# Reshaping a nanobody against the regulator of nucleoside diphosphate kinase

The target was the regulator of nucleoside diphosphate kinase from Betaproteobacteria.

Target sequence: MTDQDIRLITELDAARIRELGHRLPGRGESVGALAGLIDMVEQEAEIVPGAGIDPDVVTVNSTVSFRDEVTRSVHRVTVVYPHEMSVGKRRISVVSPVGRALLGSRAGGLAAVELPDGTHRMIRLLEIHYQPEAAGHFTR

Starting nanobody, numbered sequentially along the chain: DVQLQESGGGLVQAGGSLRLSCAASGSFILILIMGWWRQAPGKEREFVARINFEGRTTLADSVKGRFTISIDSAENTLALQMNRLKPEDTAVYYCFAVALGEYWGQGTQVTVSS

The predicted pose of the binder on its target:
């Protein structure tokens, strides 16, 4: 695993993601997008302070552009917590397939989006237009 | 933007089967929910089935055990397998998706003869 493959998650985002697991559980043992996200945060990610995270890493409330590598379409979205989702404002939940794939990824890298039939589709993170931490917004 | 196109409707004898398909184009990767609603003549549109991008399916009580909803991500399509069809399943079936907006197909007619 290269440094580009390691997901970086801020301490605040990790804490908030764990809290989502307490508020939105399935019937205890269900595997799902939230369970996968929590598992990534706990088992795979490097947890860093918000002040120490690189500005090229997607954090919650970052605005980014990515490309679907199958269709080549480009999309600009803001990754948010579920209660902040707004379909008309291009705000996608961190627990959605694309949101979960983007979180902790680096600009220029590839991420795998898990689709409901168990297959994966690759997306390429093109640019981070806004990262709260880089703007000094550490409590977003 | 998502565009939805239904196919597979038609006339079928009671007890028979049909498979509806809904081809999605545009922003397929951003779809969070896809599903089916139906509207019988003189009735309000009613929920039939949905699948979210976590893979969780929900079916209306009236179709549980008879209908199966699935998604084929390679083809960007949603399917509704309808078995043991009854005359009361006769309706226009609409494909529905939630992504960065809410999107509906134009509907496909299913007619179940007794």
């Amino acid at each position: 695993m290269t440094d580009q493959d390691i997901r970086l998650i801020t301490e605040l985002d990790a804490a908030r993601i764990r809290e989502l697991g307490h508020r939105l559980p399935g019937r205890g043992e269900s595997v799902g997008a939230l369970a996968g996200l929590i598992d990534m945060v706990e088992q795979e990610a490097e947890i860093v302070p918000g002040a120490g995270i690189d500005p090229d890493v997607v954090t919650v409330n970052s605005t980014v552009s990515f490309r679907d590598e199958v269709t080549r379409s480009v999309h600009r979205v803001t990754v948010v917590y579920p209660h902040e989702m707004s379909v008309g404002k291009r705000r996608i939940s961190v627990v959605s397939p694309v949101g979960r794939a983007l979180l902790g990824s680096r600009a220029g890298g590839l991420a795998a989006v898990e689709l409901p039939d168990g297959t994966h589709r690759m997306i390429r993170l093109l640019e981070i237009h806004y990262q709260p931490e880089a703007a000094g917004h550490f409590t977003r | 933007d998502v565009q939805l196109q239904e196919s597979g409707g038609g006339l079928v004898q009671a007890g028979g089967s049909l498979r509806l398909s809904c081809a999605a184009s545009g922003s397929f990767i951003l779809i969070l929910i896809m599903g089916w609603w139906r509207q019988a003549p003189g009735k309000e549109r009613e929920f039939v089935a949905r699948i979210n991008f976590e893979g969780r399916t929900t079916l209306a009580d009236s179709v549980k055990g008879r209908f199966t909803i699935s998604i084929d991500s390679a083809e960007n399509t949603l399917a509704l397998q309808m078995n043991r069809l009854k005359p009361e399943d006769t309706a226009v079936y609409y494909c529905f998706a939630v992504a960065l907006g809410e999107y509906w197909g134009q509907g496909t007619q299913v007619t179940v003869s007794s």

Every structure and binding change described here was computed, and none was measured.

## 1. p.Gly55Val and p.Leu100Val

We began with two nanobody residues: Gly55 in CDR2, which grazed target Pro116, and Leu100 in CDR3, which packed against target Arg90. With valine at both, predicted affinity was lower, so the starting nanobody remained the working design. No reliable pose emerged, though the shorter side chain at 100 may have lost reach toward that arginine.

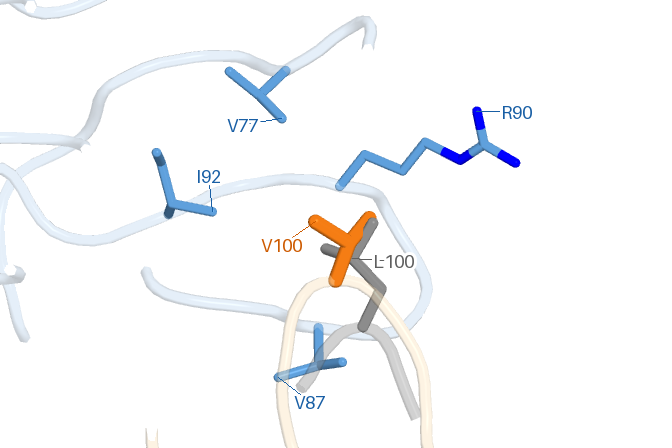
Mutation p.Leu100Val near target Val77, Val87, Arg90 and Ile92, with the old side chain gray, the new one orange and target residues blue. The close-ups each come from a single predicted structure, whose polar contacts are dashed; only those that persist from model to model count as bonds in the text.

## 2. p.Gly26Asp and p.Gly55Pro

Gly26 in CDR1 had no consistent partner, while Gly55 only brushed target Pro116. This variant came out ahead in the prediction and became the working design.

Pro55 now packed against Pro116, and Asp26 lightly touched target Asp68, Thr71, Ser73 and His75. The nanobody's Phe53 also reached target Val95. Replacing flexible glycines may have steadied both loops, although we could not divide the credit.

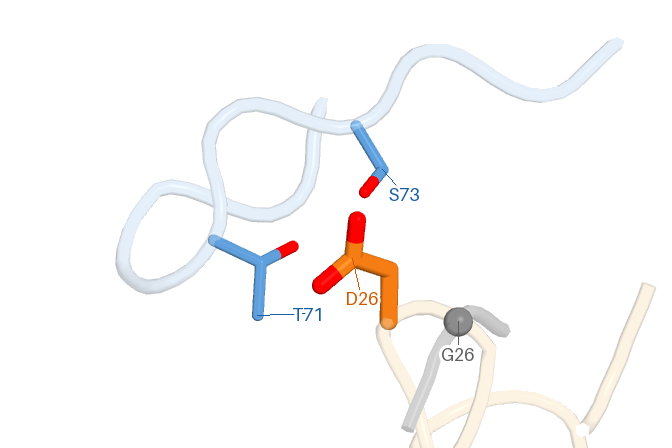
Mutation p.Gly26Asp beside target Thr71 and Ser73.

## 3. p.Asn52Asp and p.Glu102Gln

Asn52 in CDR2 lay against target Glu29 and hydrogen-bonded to its backbone; Glu102 in CDR3 made no lasting contact. The pair was predicted to improve binding, and both mutations were carried forward.

Asp52 merely skimmed target Pro116, Gln102 still had no partner, and Phe53 lost its packing with target Val95 and Ser96. These contacts did not explain the gain.

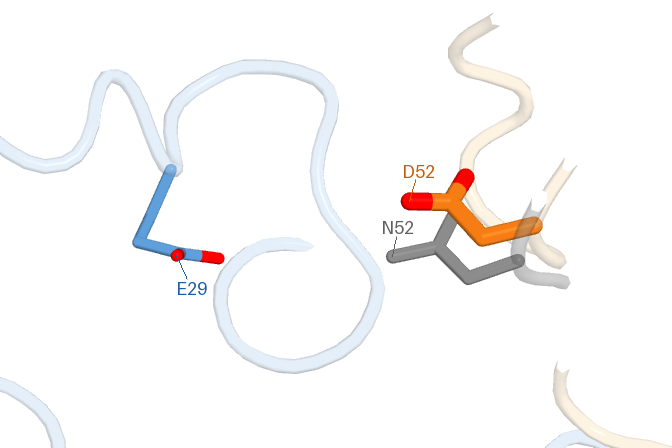
Mutation p.Asn52Asp beside target Glu29.

## 4. p.Leu30Met and p.Pro55Arg

Leu30 in CDR1 rested on target His75, and Pro55 on target Pro116. Predicted affinity was much lower after these mutations, and we kept the working design.

The complex could not be modelled with confidence. Methionine and arginine are both long and flexible, so either may have fitted less well than the compact residue it replaced.

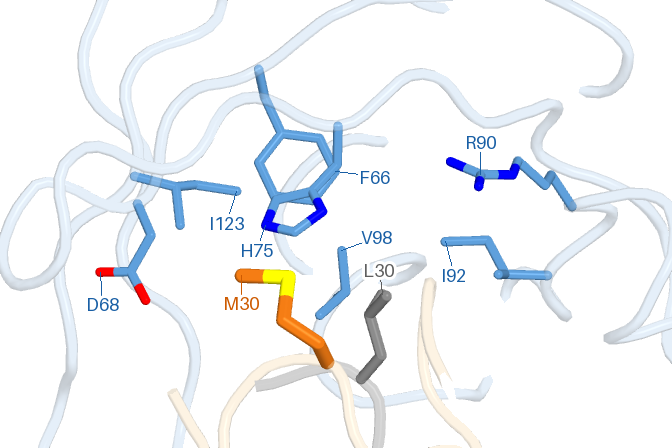
Mutation p.Leu30Met among target residues including Phe66, His75 and Val98.

## 5. p.Asp26Asn and p.Ile29Ala

By now, Asp26 packed against target Ser73, and its backbone hydrogen-bonded to Ser73 and His75. Ile29, also in CDR1, nestled among target Phe66, Val98, Val113 and Arg121. The variant fell far behind in the prediction and was dropped.

It gave no dependable pose. Alanine probably left that largely hydrophobic pocket underfilled, though losing the charge at 26 could also have mattered.

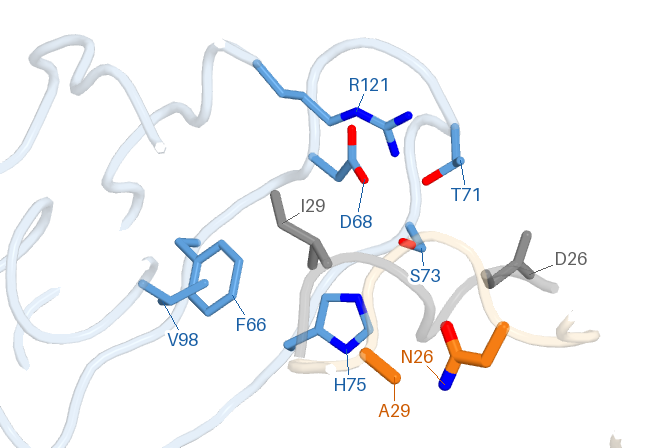
Mutations p.Ile29Ala and p.Asp26Asn laid onto the earlier design's pose, near target Phe66, Ser73, His75, Val98 and Arg121.

## 6. p.Ile29Tyr and p.Pro55Gly

Here Ile29, in its pocket by target Phe66, became aromatic, and Pro55, against target Pro116, returned to glycine. This was predicted to weaken binding sharply, and neither mutation stayed.

The placement was uncertain. Tyrosine may have been too bulky for the pocket, while glycine removed the ring that had met Pro116.

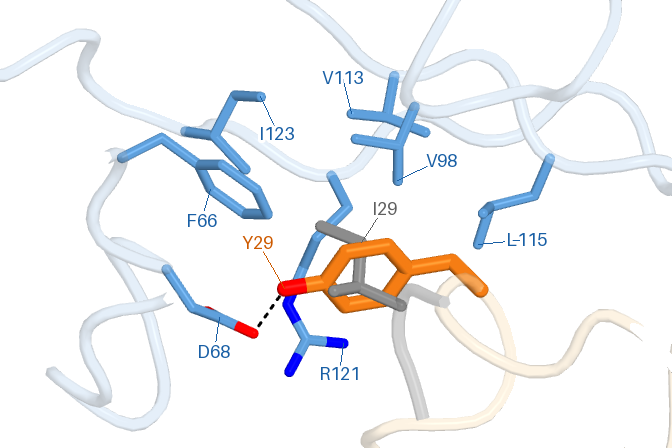
Mutation p.Ile29Tyr among target residues including Phe66, Val98, Val113 and Ile123.

## 7. p.Asp26Leu and p.Leu100Thr

Asp26 had its backbone bonds to target Ser73 and His75, and Leu100 leaned on target Arg90. Their replacement was predicted to impair binding greatly, leaving the working design unchanged.

Thr100 still met Arg90 and made a backbone-to-backbone hydrogen bond with target Gly88, while Ile29 added target Asp68. Leu26, however, only grazed Ser73. Losing the hydrogen bonds there plausibly outweighed the additions.

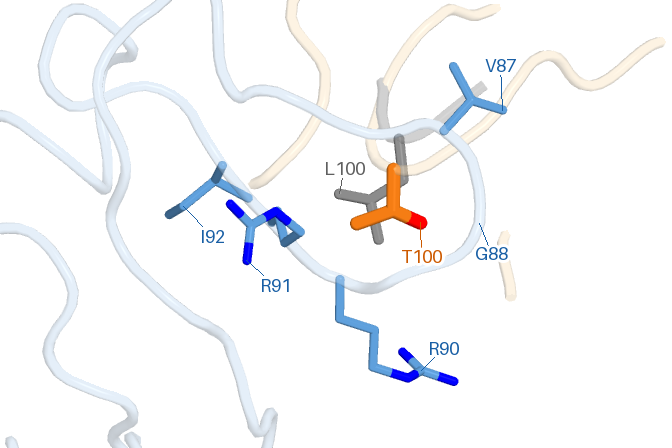
Mutation p.Leu100Thr near target Val87, Gly88, Arg90, Arg91 and Ile92.

## 8. p.Asp26Gly and p.Glu54Tyr

Next, Asp26, beside target Ser73 and His75, reverted to glycine. Glu54 in CDR2, which hydrogen-bonded to the backbone of target Ala33, became tyrosine. The variant came out far behind in the prediction and was set aside.

Without a trustworthy pose, we could only suspect that CDR1 had loosened or that tyrosine could not reproduce the glutamate's bond.

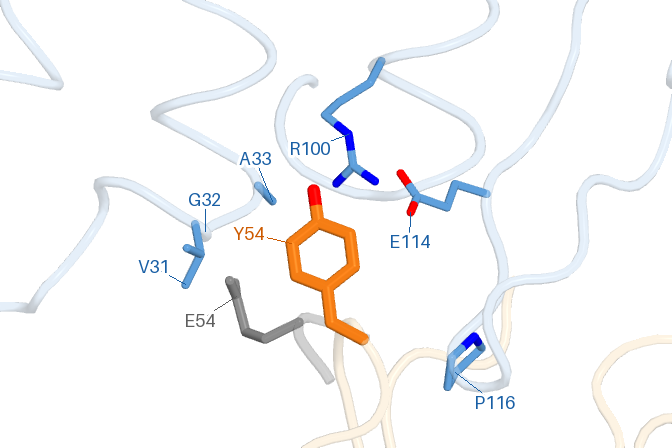
Mutation p.Glu54Tyr laid onto the earlier design's pose, near target Val31, Gly32, Ala33 and Pro116.

## 9. p.Leu30Asp and p.Glu54Leu

Leu30 contacted target His75, and Glu54 bonded to the backbone of target Ala33. Predicted affinity dropped steeply, so the working design stood.

No convincing complex formed in the model. Aspartate would have put a charge near the target's hydrophobic Phe66 and Val98, and a leucine side chain at 54 cannot hydrogen-bond; either could have been costly.

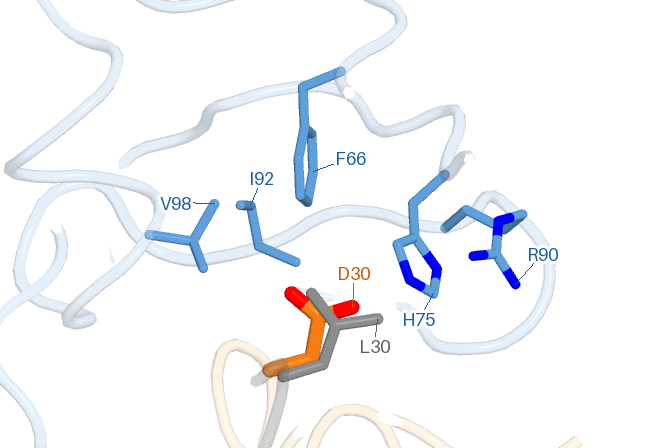
Mutation p.Leu30Asp laid onto the earlier design's pose, near target Phe66, His75, Arg90, Ile92 and Val98.

## 10. p.Phe28Ser and p.Leu32Ser

These CDR1 residues made only glancing contacts: Phe28 with target Leu115 and Arg121, and Leu32 with target Met85, Ser96 and Pro97. The two serines were predicted to weaken binding severely and were discarded.

The pose was unresolved. Such light contacts hardly explained so large a loss, but the hydrophobic side chains may have supported the loop's shape.

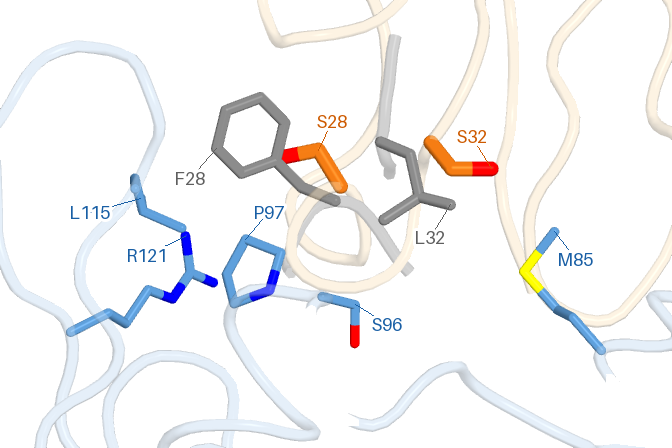
Mutations p.Phe28Ser and p.Leu32Ser near target Met85, Ser96, Pro97, Leu115 and Arg121.

## 11. p.Leu30Val and p.Leu100Phe

We returned to the leucines at 30 and 100, which lay against target His75 and Arg90 respectively. This combination had much lower predicted affinity and was not retained.

Val30 kept His75, Phe100 touched target Val77 as well as Arg90, and Ile29 gained target Asp68. Yet Asp26 lost its backbone bond to His75, suggesting that a small shift in CDR1 cost more than the extra packing supplied.

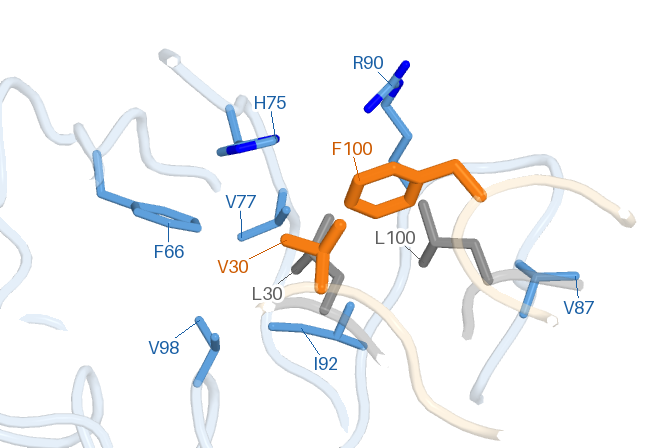
Mutations p.Leu100Phe and p.Leu30Val near target Phe66, His75, Val77 and Arg90.

## 12. p.Leu30Asn and p.Gly101Leu

Leu30 sat against target His75, while Gly101 in CDR3 just brushed target Val87. The prediction put this variant far behind, and we kept neither mutation.

There was no reliable pose to inspect. A polar amide may have suited the surroundings of position 30 poorly, or leucine may have crowded CDR3.

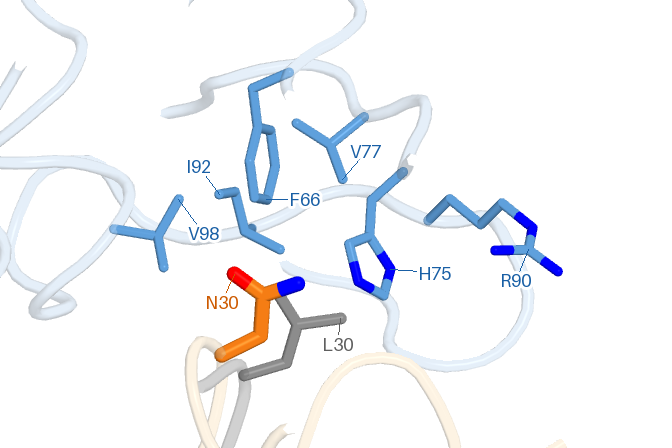
Mutation p.Leu30Asn near target Phe66, His75, Val77, Ile92 and Val98.

## 13. p.Asp26His and p.Ile29Arg

Asp26 bonded to target Ser73 and His75, and Ile29 filled the pocket by target Phe66 and Val113. These mutations were predicted to impair binding heavily, so the working design held.

The model settled on no firm placement. Arginine would have brought a positive charge into a greasy pocket bordered by target Arg121, a likely penalty whatever histidine contributed.

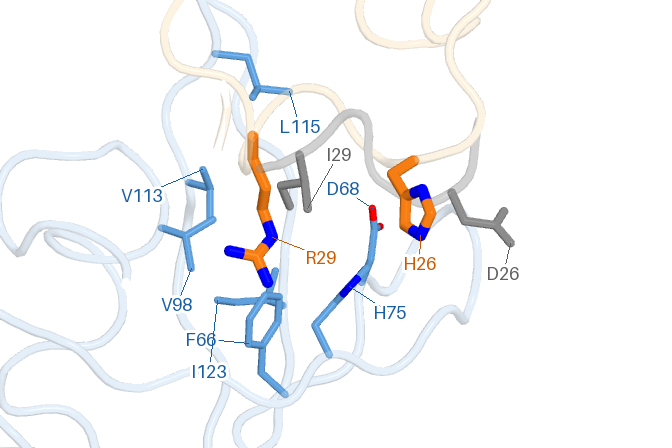
Mutations p.Ile29Arg and p.Asp26His laid onto the earlier design's pose, near target Phe66, Asp68, His75, Val98 and Val113.

## 14. p.Phe28Ile and p.Leu30Ile

Phe28 skimmed target Leu115 and Arg121, and Leu30 packed against target His75. With two isoleucines, predicted affinity was far lower, and the variant was abandoned.

Its pose remained uncertain. Both positions were still hydrophobic, so shape probably mattered: isoleucine branches closer to the backbone than either original residue.

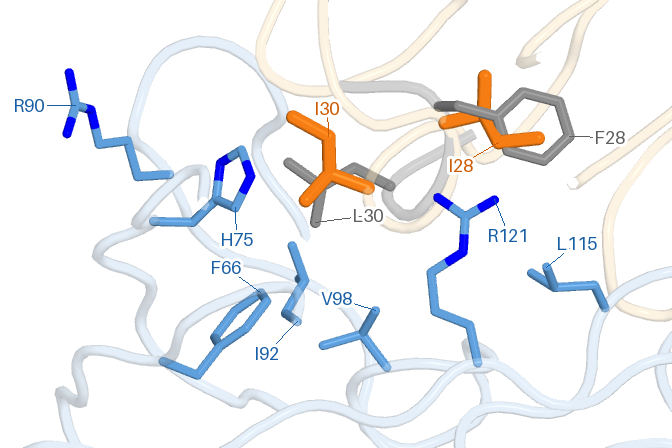
Mutations p.Leu30Ile and p.Phe28Ile near target Phe66, His75, Val98, Leu115 and Arg121.

## 15. p.Asp52Asn and p.Gly101Asn

Asp52 and Gly101 lightly touched target Pro116 and Val87 respectively. Asparagine at both came out far behind in the prediction, and neither was adopted.

Asn52 found no regular partner, and Asn101 still only grazed Val87. Over in CDR1, Asp26 lost its packing with target Ser73 and both backbone bonds. One or both mutations may have shifted how the whole nanobody sat.

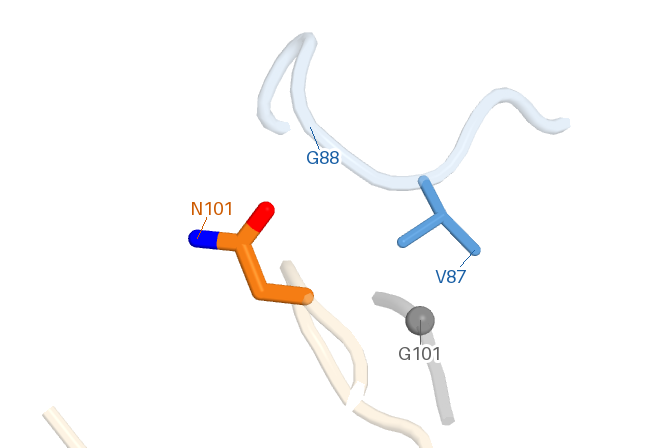
Mutation p.Gly101Asn beside target Val87 and Gly88.

## 16. p.Ser27Ile and p.Phe53Trp

Ser27 in CDR1 brushed target His75, and Phe53 in CDR2 rested on target Pro97. This pair was predicted to strengthen binding and entered the working design.

Trp53 spanned target Pro97 and Pro116, while Ile29 added target Asp68 and Ile123. Ile27 had no consistent contact. Aromatic rings stack well against prolines, making the broader tryptophan a plausible contributor, though it was never tested alone.

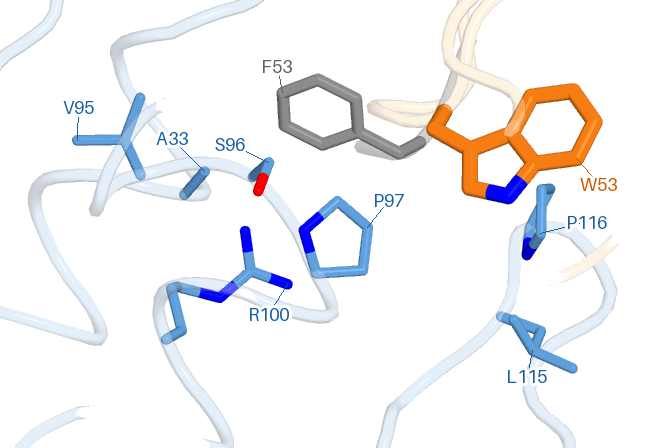
Mutation p.Phe53Trp among target residues including Val95, Pro97, Leu115 and Pro116.

## 17. p.Phe28Trp and p.Asp52Trp

Phe28 now packed against target Arg121, and Asp52 sat close to the like-charged target Glu29. Two more tryptophans gave lower predicted affinity and were not kept.

Trp28 only skimmed target Leu115 and Arg121, and Trp52 had no lasting partner. The nanobody's Leu32 and Ser73 gained target Met85 and Thr119 respectively, but Trp53 lost target Pro97. The added bulk may have displaced useful packing.

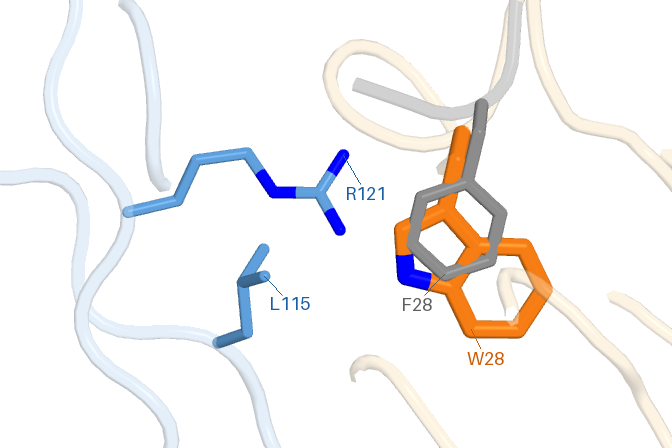
Mutation p.Phe28Trp beside target Leu115 and Arg121.

## What this target wants from a binder

Variant 16 was the best overall, carrying p.Gly26Asp, p.Ser27Ile, p.Asn52Asp, p.Phe53Trp, p.Gly55Pro and p.Glu102Gln. It came out far ahead of the start in the prediction, with a moderately confident interface.

Its sequence: DVQLQESGGGLVQAGGSLRLSCAASDIFILILIMGWWRQAPGKEREFVARIDWEPRTTLADSVKGRFTISIDSAENTLALQMNRLKPEDTAVYYCFAVALGQYWGQGTQVTVSS

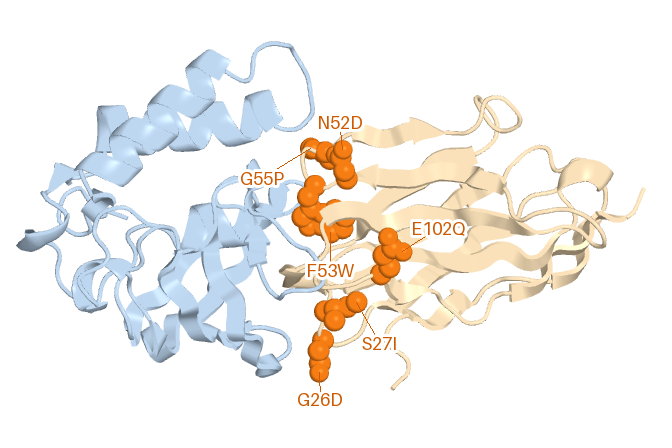
The whole final complex, with the target pale blue, the nanobody pale orange and side chains that differ from the start as orange spheres.

Because mutations came in pairs, each preference was an inference. In CDR1, the predictions favored a medium-sized hydrophobic Ile29 among target Phe66, Val113 and Ile123, with Leu30 against target Phe66, His75 and Val98. They also favored Phe28 on target Arg121, and Asp26 with its backbone bonded to target Ser73 and His75.

In CDR2, they favored a broad aromatic at 53 across the target's two prolines, alongside Glu54 and Pro55. In CDR3, Leu100 packed against target Val77 and Arg90 and made a backbone bond to Gly88. The unmutated framework contributed too: the nanobody's Ser73 hydrogen-bonded to target Asp117 and Arg121, and its Asn76 to Arg121.

The predictions argued against shrinking, enlarging or charging position 29, replacing Leu30 even conservatively, or adding a side chain at 101. Above all, they disfavored extra packing that came at the expense of CDR1's hydrogen bonds.